Substitutions in a minibinder against restriction endonuclease subunit S

The starting design was a 67-residue minibinder that lay across strands and helices of restriction endonuclease subunit S from Lactobacillaceae. All structures and binding effects described here were computed, and none was measured.

Target sequence: MTKNGQKPQLRFSGFNNNWESKSFEKLLNYEQPTKYIVKKADYISQGTPVLTANKSFVLGYTNETNVYQNIPAIIFDDFTLESKYVDFPFMVKSSAIKILTSENSNLFFIYQLLNNQRFVQEGHSRHYISVVQKKKVLVPSIQEQNKISDLIKQLEDNIELNSNTIVLLKKLKEFLLQSMFL

Starting binder sequence: MPTEFEKKAIEAYREIKRLNKEGKLSPEEQIRYALSFFGLEYIGSPDSPESLDAVVALLAYGRKAAK

Modelled complex:
């Protein structure tokens, strides 16, 4: 799949403008996780999920009350450089889990951009602030972000609902992400 | 309850099946037409193997969803 500089090959009708360069620090708000870190690591089977951004994702549940509720949010692990998009209230395991939100961009769209980035882990910075925030990416208007986000989200919802067609829908998802994103 | 995505995939499958019986679509036309059901337009030629594979997958999904 060949990208055409500042315009993707596949777009919704009516969008012709170049995508514009912006850093992640302009697209995302960083929120200190401190208030939302669990005090006890003896998790229970019900309650508020306690998250990591890695493959484990949900470590367990807690009845602690300092629950993060400004959802949706991205959680980003500053050690593994992995992220998850979260649309339910949560708490986090540690200060390594950074909480990112947006005010003037589509968070799900920015999450897809973030996942498409390649950050170097070998002997270099593992801080969101020092590496990820400075990274520049191309983004479209908020209107186009919303339309792309809605399409991909609908596809993900169908993937979850339809195990018999999961391979077909994942192949389509990969194509759309490669063709509609710069 | 069918999603908006599922409805569009079913419609694309049915219309492309109809036109293919009539011999009216080239491979490129099939790709462009299928994507148009989602409001999408290609810039330039959709001649990559990935674009064909994606549309085949979309239409197969639409066929299964149509029952």
């Amino acid at each position: 799949m060949t990208k055409n500089g500042q315009k993707p090959q596949l777009r919704f009708s009516g969008f012709n403008n170049n995508w514009e360069s912006k850093s992640f620090e302009k697209l995302l708000n960083y929120e200190q996780p401190t208030k939302y870190i669990v005090k006890k690591a003896d998790y229970i089977s019900q309650g508020t999920p306690v998250l990591t951004a890695n493959k484990s994702f949900v470590l367990g549940y807690t009845n602690e009350t300092n629950v993060y509720q400004n959802i949706p949010a991205i959680i980003f692990d500053d050690f593994t450089l992995e992220s998850k998009y979260v649309d339910f209230p949560f708490m986090v395991k540690s200060s390594a889990i950074k909480i990112l939100t947006s005010e003037n961009s589509n968070l799900f769209f920015i999450y897809q951009l973030l996942n498409n980035q390649r950050f170097v882990q070998e002997g270099h910075s593992r801080h969101y602030i020092s590496v990820v925030q400075k990274k520049k990416v191309l983004v479209p208007s908020i209107q186009e972000q919303n339309k792309i986000s809605d399409l991909i989200k609908q596809l993900e919802d169908n993937i979850e609902l339809n195990s018999n067609t999961i391979v077909l829908l994942k192949k389509l998802k990969e194509f759309l992400l490669q063709s509609m994103f710069l | 309850m069918p999603t908006e995505f599922e409805k569009k995939a079913i419609e694309a499958y049915r219309e492309i099946k109809r036109l293919n019986k009539e011999g009216k679509l080239s491979p490129e036309e099939q790709i462009r037409y299928a994507l148009s059901f989602f409001g999408l337009e290609y810039i330039g030629s959709p001649d990559s193997p990935e674009s064909l594979d994606a549309v085949v997958a979309l239409l197969a999904y639409g066929r299964k969803a149509a029952k």

Binder residues G39 to I43, a short strand and its flanks, paired through backbone hydrogen bonds with target Q9, R11 and S13. F5, in the binder's first helix, sat among target leucines, while its third helix ran over target T165, L168, L169, L172 and F175. Each step modified the best design so far, called the parent.

The first step was L35->F + E41->Y. Binder L35 grazed target L10, while E41 paired with the R11 backbone and hydrogen-bonded to S13. Predicted affinity was about the same, and the parent stayed. F35 reached target L10, L172 and F175; Y41 kept the pairing, lay against R11, F12 and S13, and bonded to the F15 backbone in place of S13. The added contact brought no evident benefit.

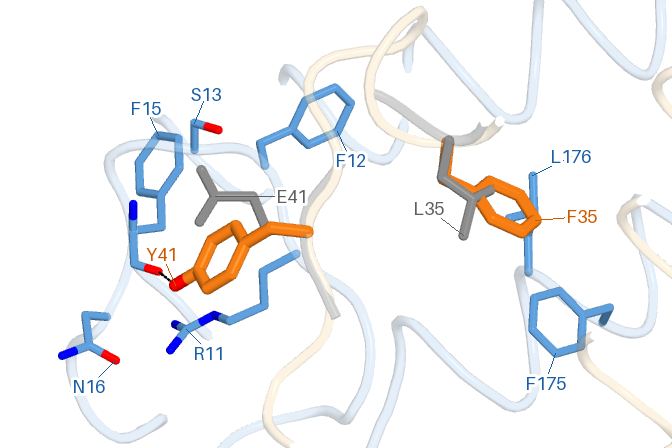
L35->F + E41->Y near target R11, F12, S13 and F175, with old side chains gray, new ones orange and target residues blue. These views use one predicted model apiece and draw its polar contacts as dashes; the text counts only contacts that most of the models share.

Y33->I + K64->I changed one binder residue with no steady target contact and another, K64, that rested on target T165. Computed binding went up, and this variant became the parent. I33 remained off the interface, I64 still met T165, and binder L35 settled against target L10. Isoleucine may suit the threonine's methyl group, but the contacts do not show which substitution mattered.

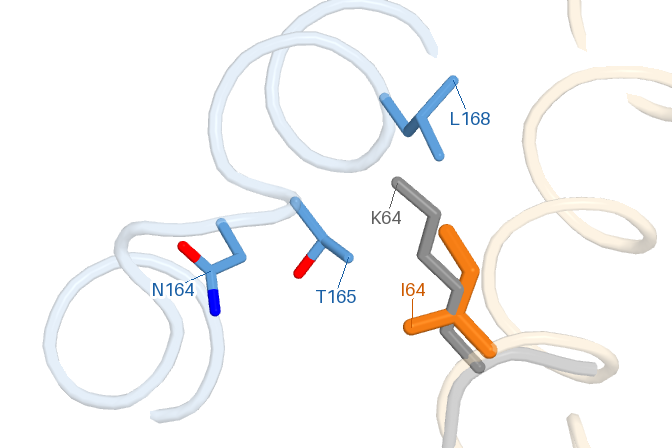
K64->I beside target N164, T165 and L168.

In F5->V + A57->L, the binder's phenylalanine had touched target L151, L155, N158, L169 and L172, and its alanine L168 and K171. Predicted binding was far weaker, with no reliable placement of the binder. Valine was probably too small to span the leucines, although L57 may have contributed.

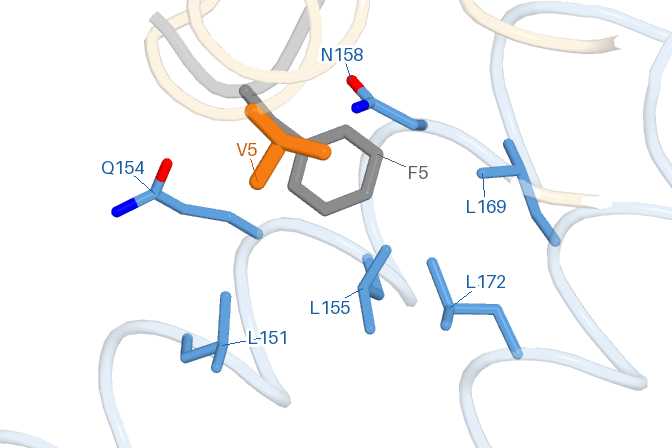
F5->V among target L151, L155, L169 and L172.

Next came Y42->E + A57->Y. Binder Y42 lay on target Q9, L10 and F175, and A57 on L168 and K171. The pair was predicted to be very harmful, and no trustworthy complex emerged. A carboxylate is a plausible misfit beside leucine and phenylalanine, but its effect could not be separated from that of Y57.

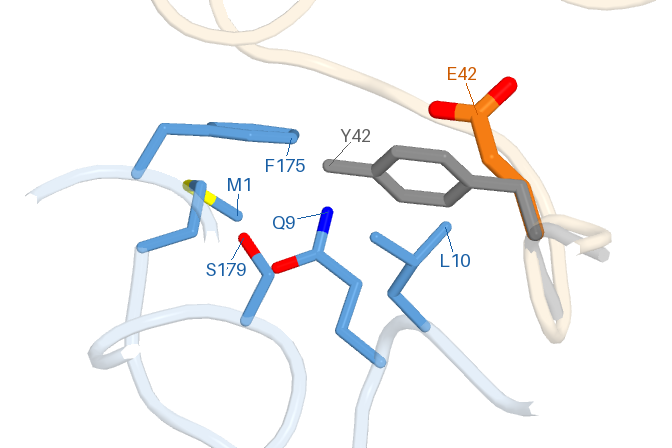
Y42->E near target Q9, L10 and F175.

D53->S + L58->Y altered the binder's third helix, where D53 brushed target K171 and L58 rested on L172. Predicted affinity was much lower, and the binding mode became uncertain. Tyrosine may have crowded a close leucine-to-leucine fit, while serine removed a negative charge near the lysine.

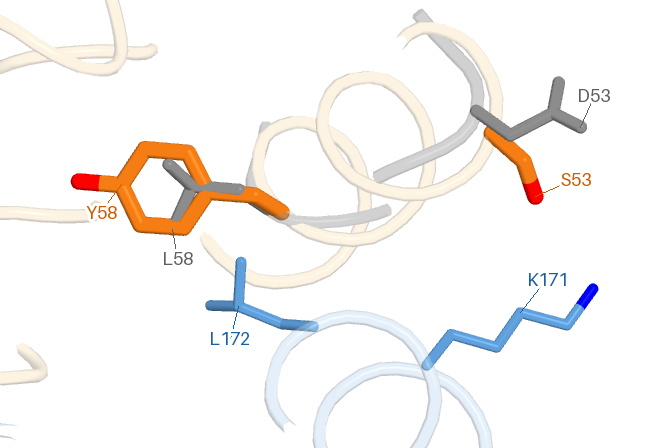
D53->S + L58->Y beside target K171 and L172.

The strand region was the site of L40->H + I43->V. Binder L40 nestled among target L10, F12, L151 and M180, and I43 paired with Q9. Computed binding went down sharply, leaving no dependable model of the complex. Polar histidine in a hydrophobic pocket seemed the likelier cause, since valine can make the same backbone bonds as isoleucine.

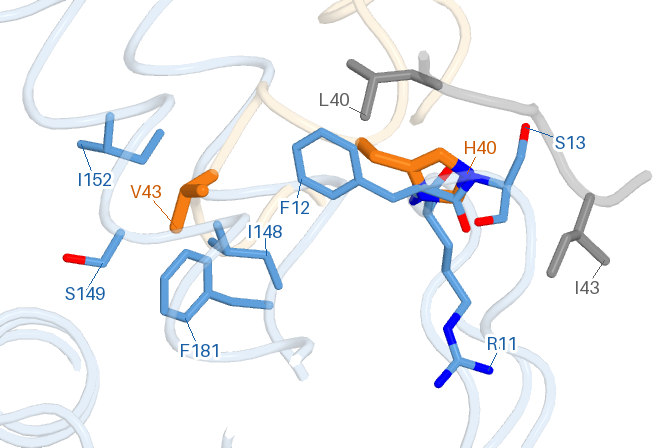
L40->H + I43->V, laid onto the parent's pose, near target R11, F12 and S13.

L35->Y + E41->S replaced the binder leucine now resting on target L10 and the glutamate bonded to R11 and S13. This was predicted to weaken binding greatly, and the binder's position was unresolved. Because phenylalanine had been accommodated at 35, bulk alone was an unlikely reason. The tyrosine hydroxyl may have been poorly placed, or serine may have supported the strand less well.

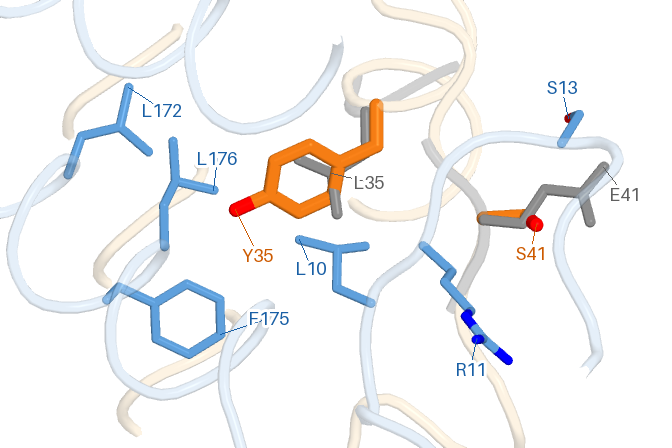
L35->Y + E41->S near target L10, R11, S13 and L172.

In P46->A + A60->E, the proline lay in a binder loop without steady target contact, and the alanine touched target L168. Predicted binding was far stronger, and both substitutions were carried forward. A46 stayed clear of the target, E60 still lay on L168, and binder G39 gained a backbone hydrogen bond to target S13. These small differences did not explain so large a gain; an effect on the binder's own fold was possible.

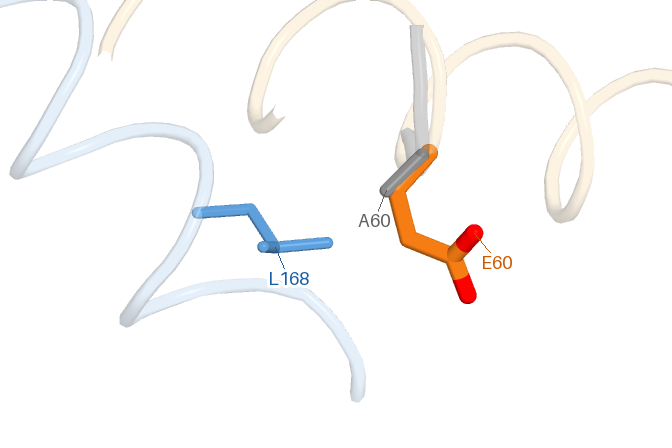
A60->E beside target L168.

F5->H + L35->A changed the binder ring lying among target L151, L155, L169 and L172, together with the leucine on L10. Predicted affinity was far lower, and no credible arrangement was found. Histidine kept a ring but made it polar, and alanine shortened a hydrophobic contact, so either could have loosened the interface.

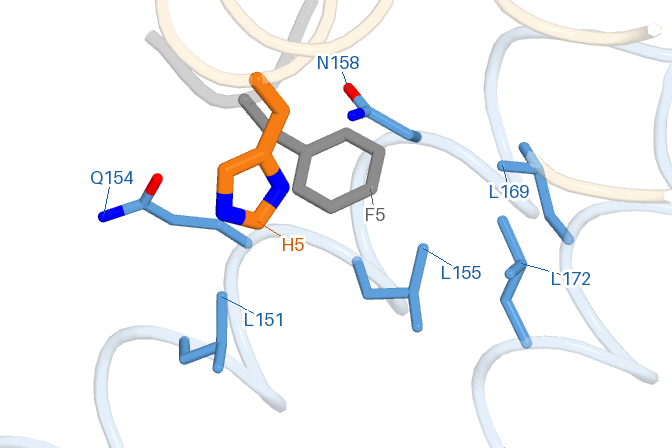
F5->H among target L151, L155, N158 and L169.

The following step, A57->N + A65->V, involved one binder alanine touching target L168 and K171 and another with no steady contact. The pair was predicted to be helpful and gave the new parent. N57 met only L168, and V65 grazed T165. Binder F5 now lay against target Q154 instead of hydrogen-bonding to it and left L172, while Y42 left F175. The contacts offered no clear reason for the improvement.

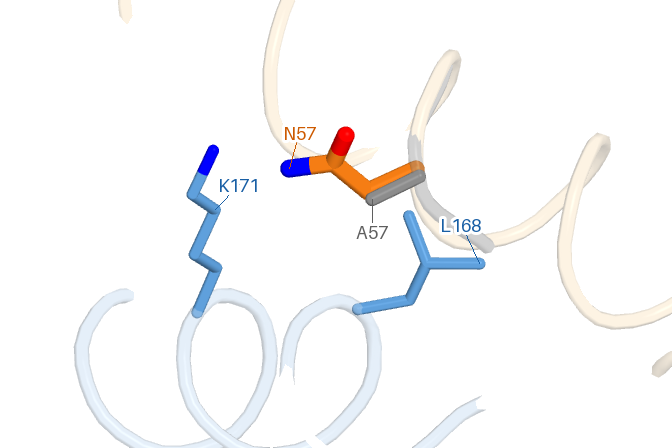
A57->N beside target L168 and K171.

Before F5->T + E41->Q, binder F5 touched target L151, Q154, L155, N158 and L169, and E41 bonded to R11 and S13. Computed binding went down steeply. T5 hydrogen-bonded to N158 but reached none of the leucines, and Q41 kept only the R11 pairing. Binder Y61 gained contact with target L168 but lost its N158 bond, while L40 and L58 lost L151 and L172, respectively. A new polar bond apparently could not make up for the lost packing.

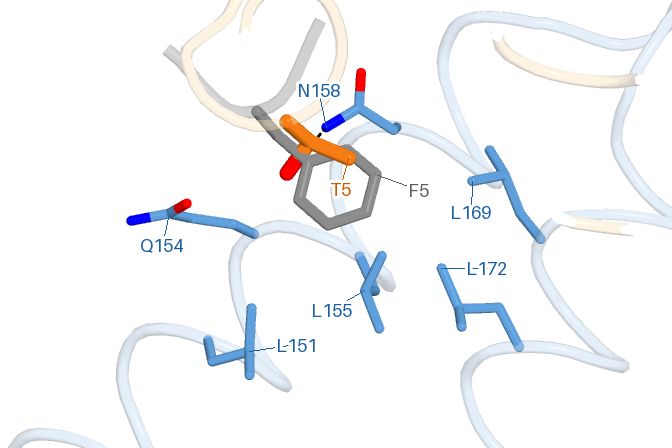
F5->T near target L151, L155, N158 and L169.

F5->S + S48->I combined a change to that same leucine-bound ring with one at a binder loop serine lacking steady target contact. Predicted binding was much weaker, and the complex could not be modelled reliably. As with valine, histidine and threonine, losing the large nonpolar ring was the probable cause, though it was never tested alone.

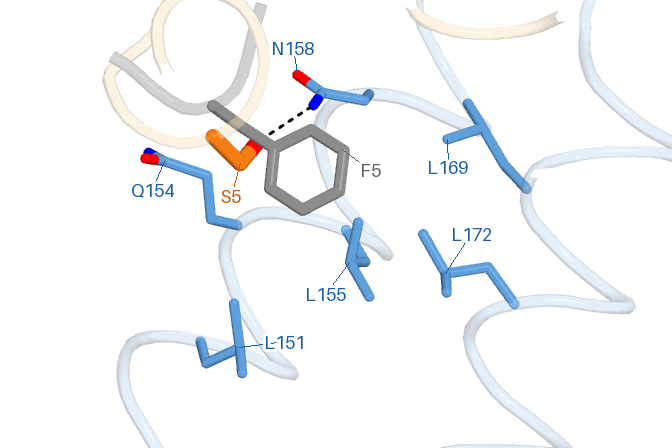
F5->S among target L151, L155, L169 and L172.

In S45->E + N57->F, the binder's serine made no lasting target contact and its asparagine rested on target L168. The change was predicted to be harmless, and the parent was retained. E45 remained off the interface and F57 spread over target L168, K171 and L172, but binder S51 lost F175 and Y61 lost its N158 bond. Gains and losses may have cancelled. Room for a ring here also suggested that size at 57 had not caused the earlier setbacks.

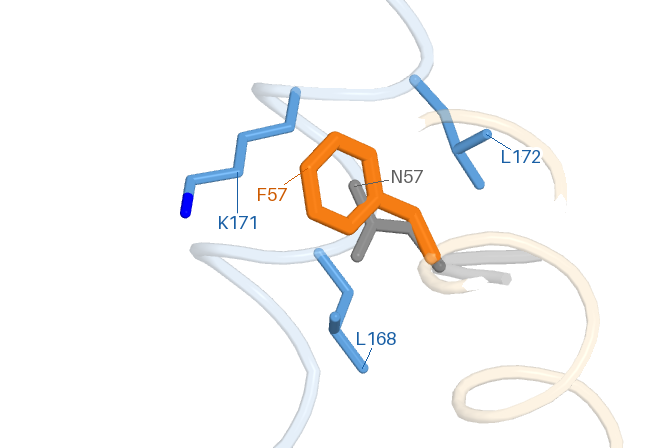
N57->F beside target L168, K171 and L172.

G39->A + G44->P replaced the glycines flanking the binder's strand. G39 paired with the backbone of target S13, whereas G44 had no steady partner. Predicted affinity was far lower, with no well-defined pose. Glycine permits backbone angles that other residues resist, so either substitution may have distorted the strand's approach.

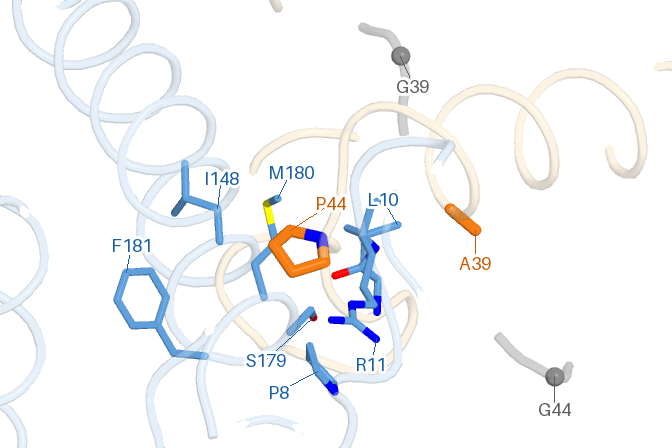
G39->A + G44->P, laid onto the parent's pose, near target P8, L10, R11 and M180.

Binder E6 lightly touched target N158 and L161, and I64 lay on T165, before E6->A + I64->T. Computed binding was essentially unchanged, so neither was adopted. A6 still brushed N158 and T64 still met T165. Position 64 thus did not appear to need a wholly nonpolar side chain.

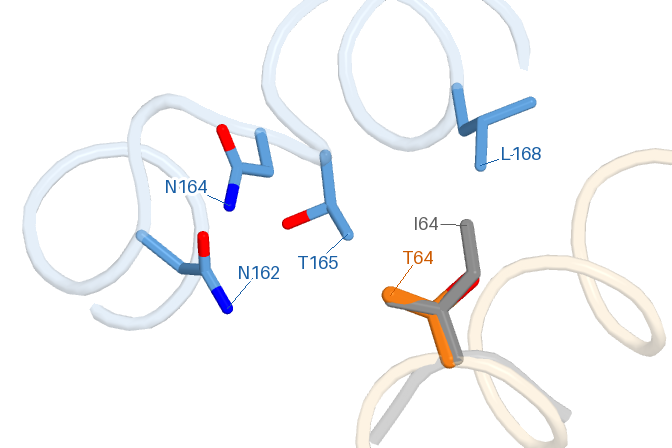
I64->T beside target N164, T165 and L168.

G39->Q + N57->S exchanged the binder glycine paired with target S13 and the asparagine on L168. The pair was predicted to weaken binding severely, and no convincing placement remained. Since position 57 had accepted alanine, asparagine and phenylalanine, suspicion fell mainly on the loss of glycine.

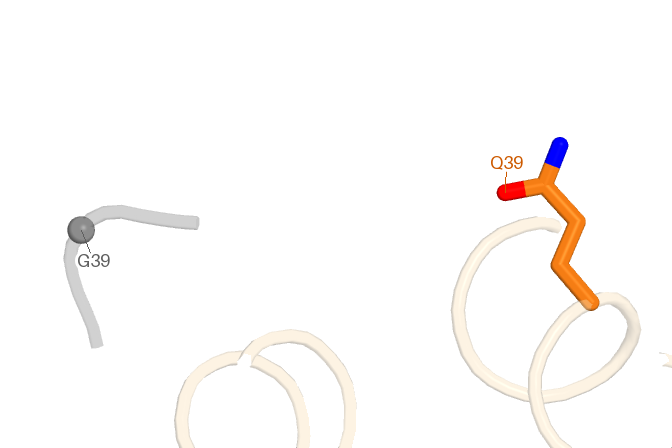
G39->Q, laid onto the parent's pose, with no target residue close enough to be drawn.

In E50->D + L58->K, binder E50 only skimmed target F175, while L58 rested on L172. Predicted binding was far weaker, and the binder had no assured position. A charge against the target leucine was the likelier problem, consistent with a need for a compact nonpolar residue at 58.

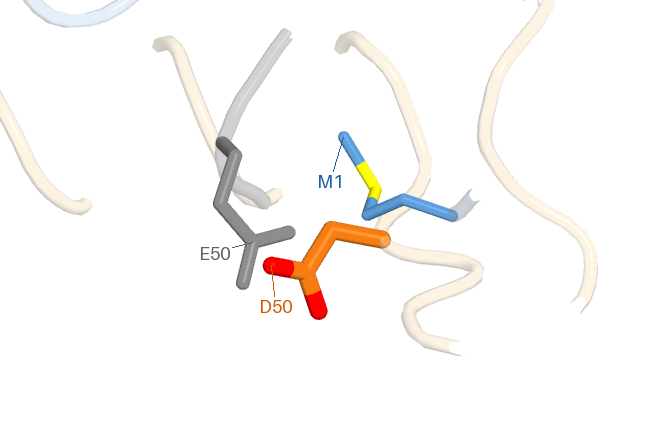
E50->D, laid onto the parent's pose, with target M1.

I43->T + S45->E changed the binder isoleucine that paired with and lay against target Q9, plus the serine without steady contact. Predicted affinity was about level, and the parent stood. T43 preserved the pairing, added a hydrogen bond to the Q9 backbone and leaned on R11; E45 found no steady partner. The backbone pairing seemed to matter more than this side chain.

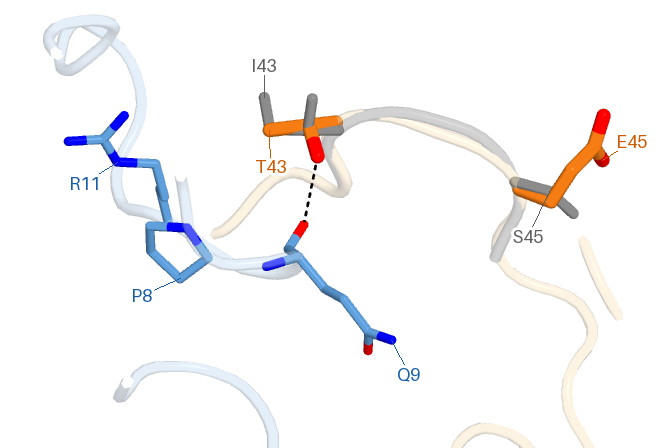
I43->T + S45->E near target P8, Q9 and R11.

The best design carried Y33->I + P46->A + A57->N + A60->E + K64->I + A65->V. Its predicted binding was far stronger than that of the starting design, and its interface was modelled with confidence.

Final binder sequence: MPTEFEKKAIEAYREIKRLNKEGKLSPEEQIRIALSFFGLEYIGSADSPESLDAVVNLLEYGRIVAK

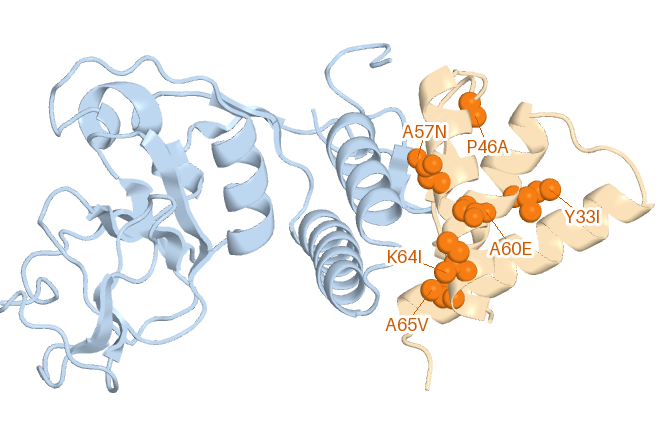
The final complex, with the target pale blue, the binder pale orange and side chains that differ from the start as orange spheres.

Because substitutions came in pairs, preferences at single positions remained inferences. The predictions favored hydrophobic anchors in the binder: phenylalanine at 5 against target L151, L155 and L169, leucine at 40 among L10, F12, L151 and M180, leucine at 58 on L172, and leucine or phenylalanine at 35 on L10. They also favored an intact strand paired with target Q9, R11 and S13, with tyrosine at 42, glutamate or tyrosine at 41, and the flanking glycines retained, especially G39. Binder T3 and Y61 supplied hydrogen bonds to target N158, and S51 and A54 covered F175, though none of these was varied.

The binder's edge along target T165 and L168 was more permissive, and the best predictions came with N57, E60, I64 and V65, accompanied by I33 and A46 away from the interface. The computed results argued against shrinking the anchors, placing polar or charged groups in them, or replacing the glycines, and they gave no reason to add bulky rings merely to gain contact.